# Fitting a helical minibinder to a Knr4/Smi1-like domain

A surface that mixes carboxylates with exposed nonpolar groups is awkward to bind: covering the greasy parts risks stripping water from the charges beside them. That is the problem at this site on a Knr4/Smi1-like domain-containing protein from Bacillales. Every structure and outcome here comes from structure prediction, and no binding has been measured.

Target sequence: MDVREFANRFQKRYPEVDRYEVADHQDISEFEDRLGMKLPQSFCTFVSEFSNGIFLLDCEPIGGVSEKSPCGTVSKSKVILPDLPDKVHIRETDEFIASHRLISLTMFDAVANSNDHWVFICEDGTPNNEYRLGFISQSSKAIVKTLSSFEDWLTIFWDHDNEDEQAVPVFNTFYSTLDDRLEILSD

Starting 66-residue binder: GVEKIKQQIRNVLRNVDEIEGKKHFIRRALRINGLTRKKVKEFIDVFEEYPDDLDILFKKLEELMA

Predicted structure:
Amino acid sequence: MDVREFANRFQKRYPEVDRYEVADHQDISEFEDRLGMKLPQSFCTFVSEFSNGIFLLDCEPIGGVSEKSPCGTVSKSKVILPDLPDKVHIRETDEFIASHRLISLTMFDAVANSNDHWVFICEDGTPNNEYRLGFISQSSKAIVKTLSSFEDWLTIFWDHDNEDEQAVPVFNTFYSTLDDRLEILSD
Amino acid sequence: GVEKIKQQIRNVLRNVDEIEGKKHFIRRALRINGLTRKKVKEFIDVFEEYPDDLDILFKKLEELMA
């Protein structure tokens, strides 16, 4: 699901969810210069056309690209997790990525009291900067789950969200494979 | 059960300063623990009126989980 389709569906189903003033192209360019990393084209569309960060219902907050976002800003992952090793293990593929190439997409989880979160895995040569996403574990200092793109993350959010008032929130399927975090968050 | 959710709410209130962030993480705690969106809205309405009164908030939580 591309970002514009996601935004249209989200606005129709959840018109009551607060959205924050979008960033323009200059804001994004200046932020990327300060960050020292290009952001995915889909994420740039998200913050410029939908919301500059968001408290996305039952998920961790998605960071914005300016201090104007109440959700925080995306940042180098060593800002969130200063104890990360210089090379971070990606368990599913047995790959290693330099920690300076990790950009935190989601923010501190105050429910879990945890800095387990989603990051961009910023690999050179990725078309349109549509990097893989990783879920980084604070305890293991490793990436324990990956997704192919930010738009794949949005698709999984939407596929697990439903109109049933009794429904369990999105990402429970992913969190059921994350031993430490799901034990904290569930009965 | 309800005591786990109460502890999660205490964590949110201790660690999050902004009211919109507090509401977000409280909704998340309730939804993850199986409360419906309707019940979550009922709780958040009480939180908006009595954001500092844990006795009122936890009584409402117990009502919603009964």

Each variant is built on the best design so far, the template, and compared with it.

## Helix 2 and its flanking helices

The first variant combines H24D, A29L and R31A in binder helix 2, and predicted affinity is lower. The helix becomes more acidic, but neither this variant nor the starting design docks reliably, so there are no contacts to interpret.

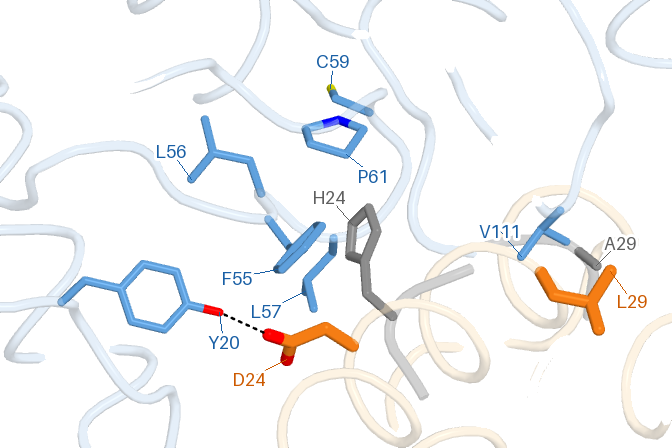
H24D and A29L near target Phe55, Cys59 and Val111, with old side chains gray, new ones orange and target residues blue. These views use one predicted model apiece and draw its polar contacts as dashes; the discussion ignores those that don't recur across predictions.

G21L in helix 2 with R37V in helix 3 also lowers predicted affinity. Both add nonpolar surface, yet the binder still finds no definite position.

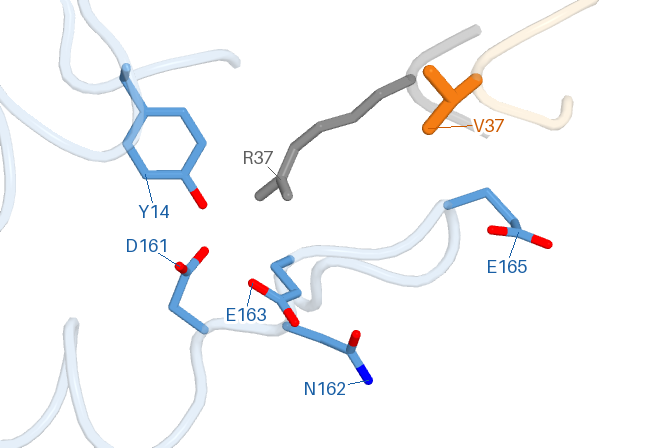
R37V with target Tyr14, Asp161 and Glu165.

With N15G in helix 1 and A29S and R31D in helix 2, predicted affinity is again lower. Placement remains too uncertain to say why, and the starting design stays the template.

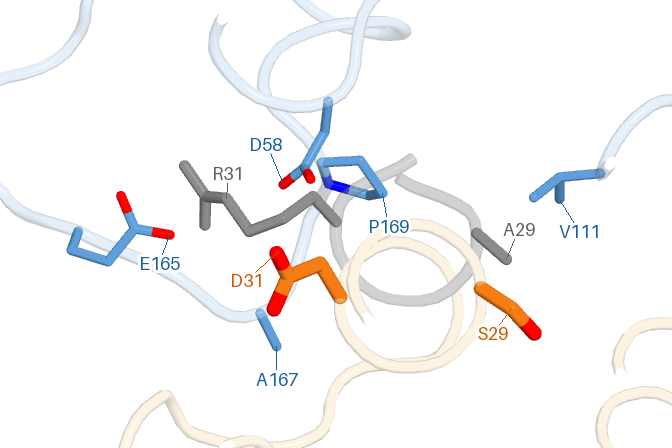
R31D and A29S with target Asp58, Val111 and Glu165.

Pairing Q8G in helix 1 with F25W in helix 2 gives higher predicted affinity. A defined complex appears, with binder Trp25 against target Phe55, Pro61 and the loop from Phe108 to Val111, while binder Gly8 just grazes that valine. The larger indole plausibly spans this patch better than a phenyl ring, and glycine may make room, though their contributions cannot be separated. Both are carried forward.

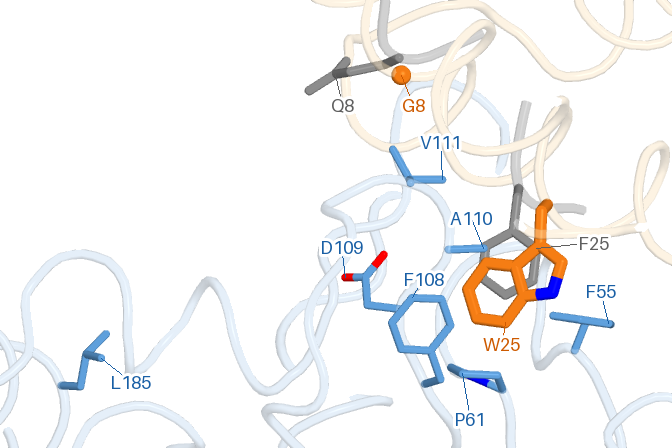
F25W and Q8G with target Phe55, Pro61, Phe108 and Val111.

## Around target Phe55

G1S, H24W and D45E together make predicted affinity much higher. Binder positions 1 and 45, at the N-terminus and in helix 3, have no consistent target contact before or after. Binder Trp24 keeps the histidine's contact with target Phe55 and also reaches Pro70, suggesting better coverage of nonpolar surface.

Elsewhere, binder Trp25 gains target Met107, binder Arg28 shifts its packing from target Cys59 to Phe55, and binder Arg37 forms a salt bridge with target Glu16. This variant becomes the template.

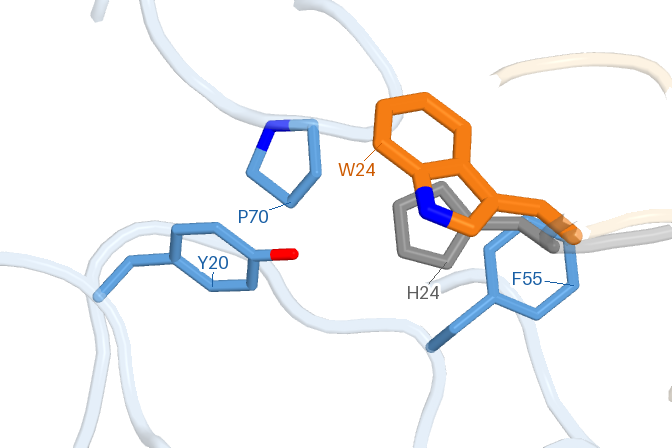
H24W with target Tyr20, Phe55 and Pro70.

Next come G21L and E45D, for which predicted affinity is much lower. Binder position 45 still makes no lasting contact, but Leu21, unlike the glycine, rests on target Phe55. The packing just gained by binder Trp24, Trp25 and Arg28 disappears, and Arg28 returns to target Cys59. The leucine may be crowding its neighbours out of a better arrangement.

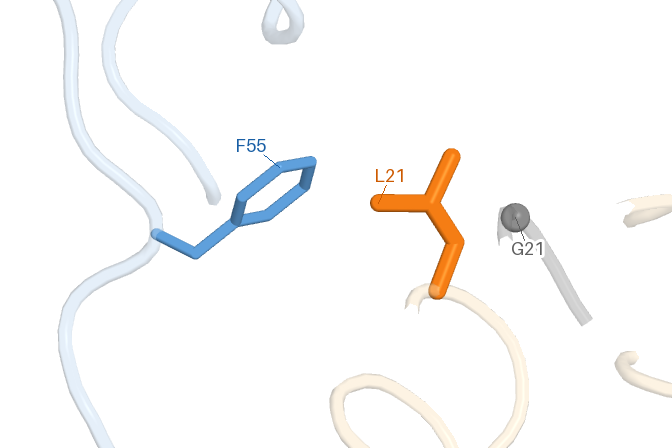
G21L beside target Phe55.

For K4E, W24H and R31Y, predicted affinity is far lower. In the template, binder Lys4 in helix 1 brushes target Leu185 and Ser186, binder Trp24 covers target Phe55 and Pro70, and binder Arg31 hydrogen-bonds to the backbone of target Glu165. With all three replaced, the binder no longer docks convincingly, and no single substitution can be blamed.

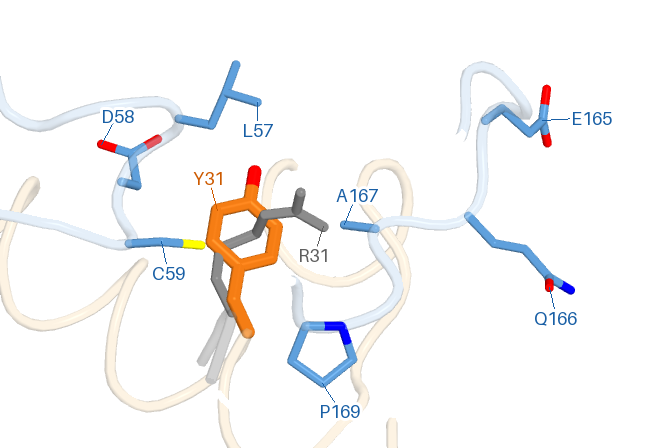
R31Y with target Asp58, Cys59 and Glu165.

## The acidic residues and target Phe171

R28K with R31K leaves predicted affinity much lower. Charge is conserved, yet the defined binding mode is lost. In the template, binder Arg28 forms salt bridges with target Glu60 and Asp109, hydrogen-bonds to the Cys59 backbone, and lies against Phe55, Val111 and Phe171. A flat guanidinium can engage several acceptors in a geometry that lysine probably cannot copy, although losing the backbone bond from binder Arg31 may also matter.

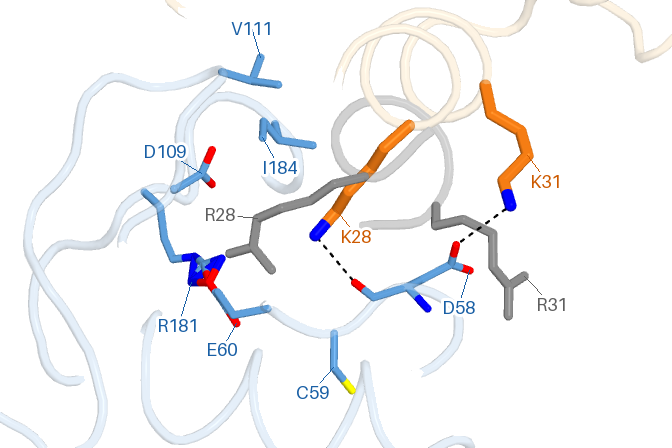
R28K and R31K with target Cys59, Glu60 and Asp109.

Combining R31Q and N33F in helix 2 also yields much lower predicted affinity, with no dependable placement. Glutamine may be too short to reach the target Glu165 backbone as binder Arg31 does. Alternatively, a phenyl ring may not fit where binder Asn33 only skims target Val168.

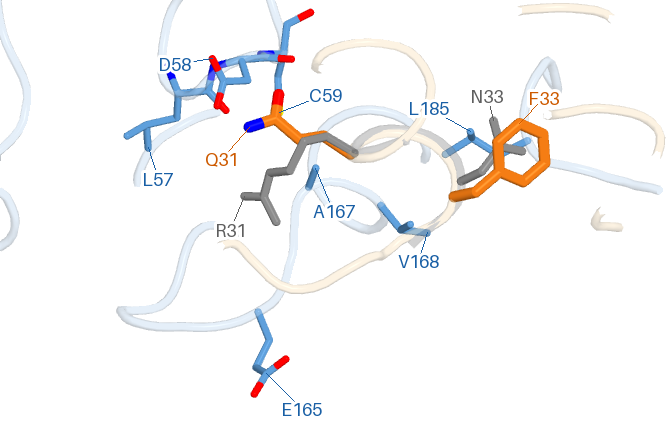
R31Q and N33F, laid onto the template's pose, with target Asp58, Glu165 and Val168.

The variant carrying K4R, R27K and I32H has far lower predicted affinity. Binder position 4 loses its faint contacts, while in helix 2 Lys27 still meets target Asp58 and binder His32 still meets target Phe171. Polar imidazole may suit that ring less well than isoleucine does, but the contacts do not explain so large a drop.

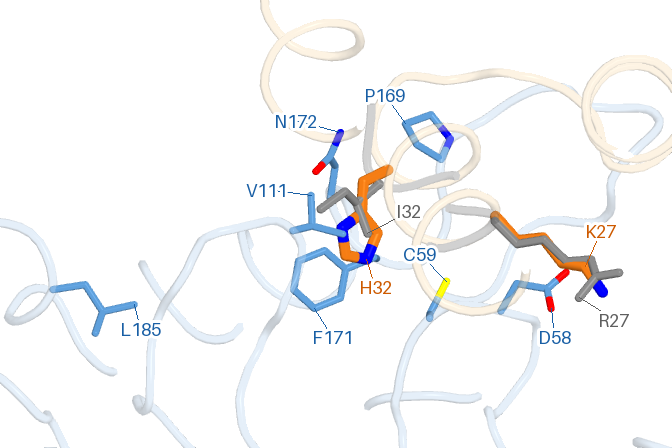
I32H and R27K with target Asp58, Phe171 and Asn172.

With W24M, I32L and M65A, predicted affinity is much higher. Binder Met24 keeps target Phe55 but gives up Pro70, so that contact is evidently dispensable. Binder Leu32 trades the isoleucine's packing on target Phe171 for light contact with Phe171, Asn172 and Tyr175. Position 65, in binder helix 4, has no persistent contact either way.

Binder Arg28 also gains a backbone-to-backbone hydrogen bond with target Asp58. Perhaps the flexible methionine and differently branched leucine let helix 2 settle better. All three substitutions enter the template.

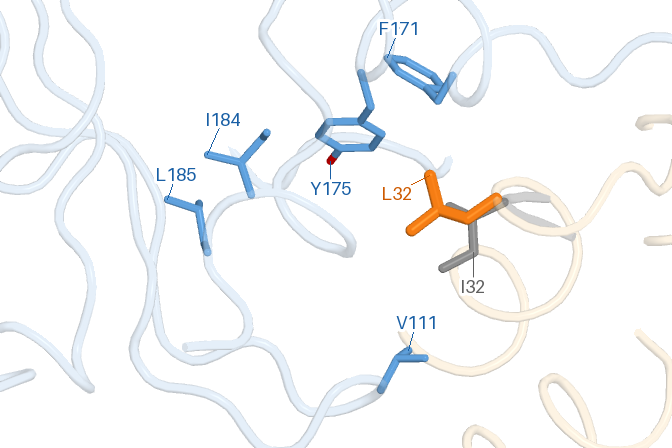
I32L with target Val111, Phe171 and Tyr175.

## The target's Val111 loop and its surroundings

G8K, R27K and T36S make predicted affinity much lower. Binder Lys8 presses on target Val111, which the glycine only grazes, and binder Val12 loses target Ala110, as though the added bulk displaces helix 1. Binder Lys27 retains target Asp58. In a binder loop, Ser36 exchanges the threonine's packing on target Gln166 for a glancing contact with Ala167.

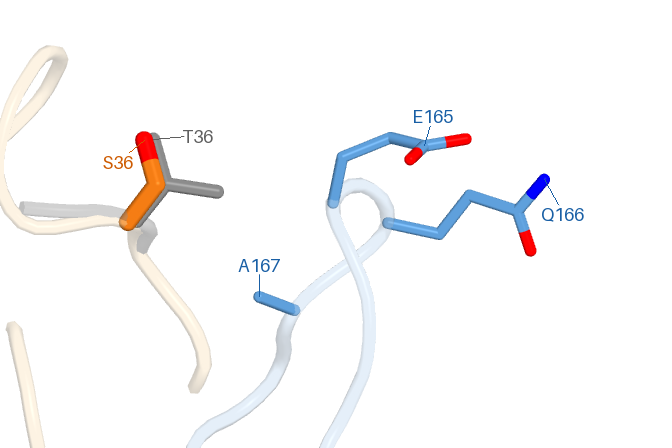
T36S with target Glu165, Gln166 and Ala167.

When G8Q, M24H and R31Y are combined, predicted affinity is far lower and docking becomes uncertain. The substitutions restore bulk beside target Ala110 and Val111, put a more polar group at target Phe55, and remove binder Arg31, which in this template lies against target Cys59. Any of these could contribute.

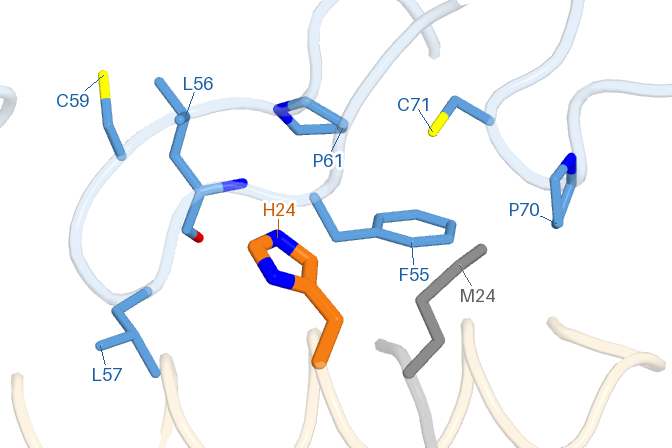
M24H with target Phe55, Pro61 and Pro70.

W25F plus R28K gives much lower predicted affinity. This variant stays docked, so the losses are readable. Binder Phe25 keeps target Phe55, Ala110 and Val111 but lacks the tryptophan's contacts with Pro61, Met107 and Asp109. Binder Lys28 keeps the salt bridge to target Asp109 and the hydrogen bond to Cys59, but loses the Glu60 bridge and the backbone bond to Asp58. Each smaller residue appears to do only part of the job.

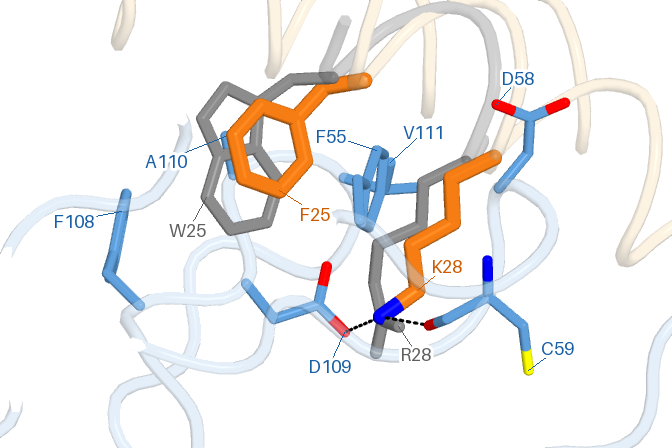
R28K and W25F with target Phe55, Asp58, Asp109 and Val111.

For M24E, R28W and G34M, predicted affinity is again much lower, and no clear complex forms. A carboxylate replaces the methionine beside target Phe55, and binder Trp28 cannot form salt bridges with target Glu60 and Asp109. Binder Met34 adds bulk where a loop glycine just reaches target Pro169. All three are plausible liabilities.

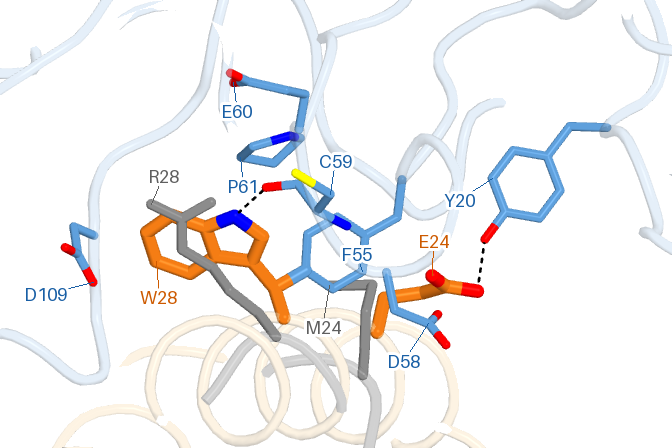
R28W and M24E with target Phe55, Glu60 and Asp109.

V12I, R27K and R31E lower predicted affinity sharply, leaving the binder's position unresolved. Binder Val12 fits against target Ala110 and Val111, where isoleucine may be too large. The other substitutions replace the arginines on target Asp58 and Cys59, and binder Glu31 may be repelled by this acidic region.

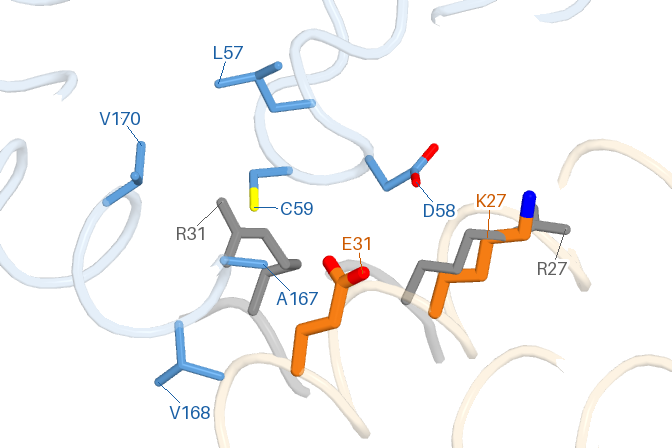
R31E and R27K with target Leu57, Asp58 and Cys59.

N15R with L32W produces much lower predicted affinity. Binder Arg15 keeps the asparagine's contacts with target Phe108 and Asn113 and adds a hydrogen bond to Asn115, but loses the one to the Ala110 backbone. Binder Trp32 packs more fully than leucine on target Phe171 and Tyr175, while binder Arg28 loses its backbone bond to target Asp58. The larger side chains may hold the binder away from the target's main chain.

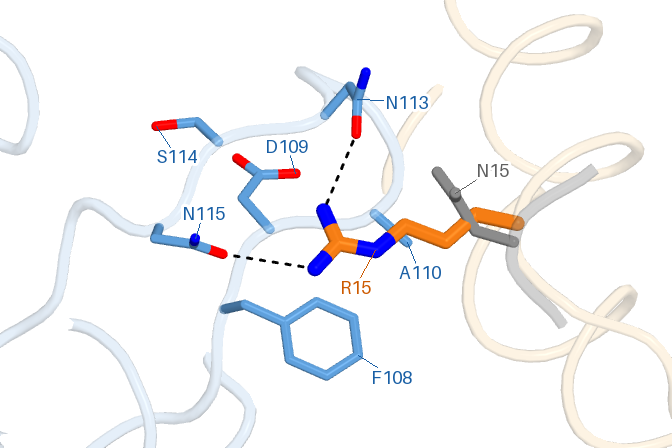
N15R with target Phe108, Ala110, Asn113 and Asn115.

## The interface as a whole

The best design by prediction is the template that took in W24M, I32L and M65A. Relative to the start it carries G1S, Q8G, H24M, F25W, I32L, D45E and M65A, with far higher predicted affinity and a confidently modelled interface.

Final sequence: SVEKIKQGIRNVLRNVDEIEGKKMWIRRALRLNGLTRKKVKEFIEVFEEYPDDLDILFKKLEELAA

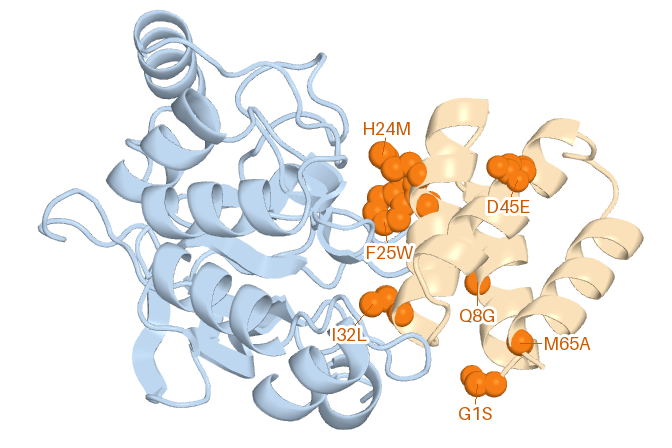
The final complex, with the target pale blue, the binder pale orange and side chains that differ from the start as orange spheres.

The predictions favor an interface centred on binder helix 2, although substitutions always came in groups and individual preferences remain inferences. Tryptophan at position 25 spans target Phe55, Pro61 and the Val111 loop, while arginine at 28 joins target Glu60 and Asp109 to nearby backbone. Around these, the binder does best with moderately sized nonpolar residues at 24 and 32 and arginines at 27 and 31. In helix 1, compact Gly8 and Val12 and the hydrogen-bonding amides of Asn11 and Asn15 suit the target's Val111 loop.

The predictions argue against swapping those arginines for lysine, placing acids at binder positions 24 or 31, and adding bulk at 8, 15, 21 or 32. They favor preserving the central packing and backbone hydrogen bonds over gaining extra contacts at the edges.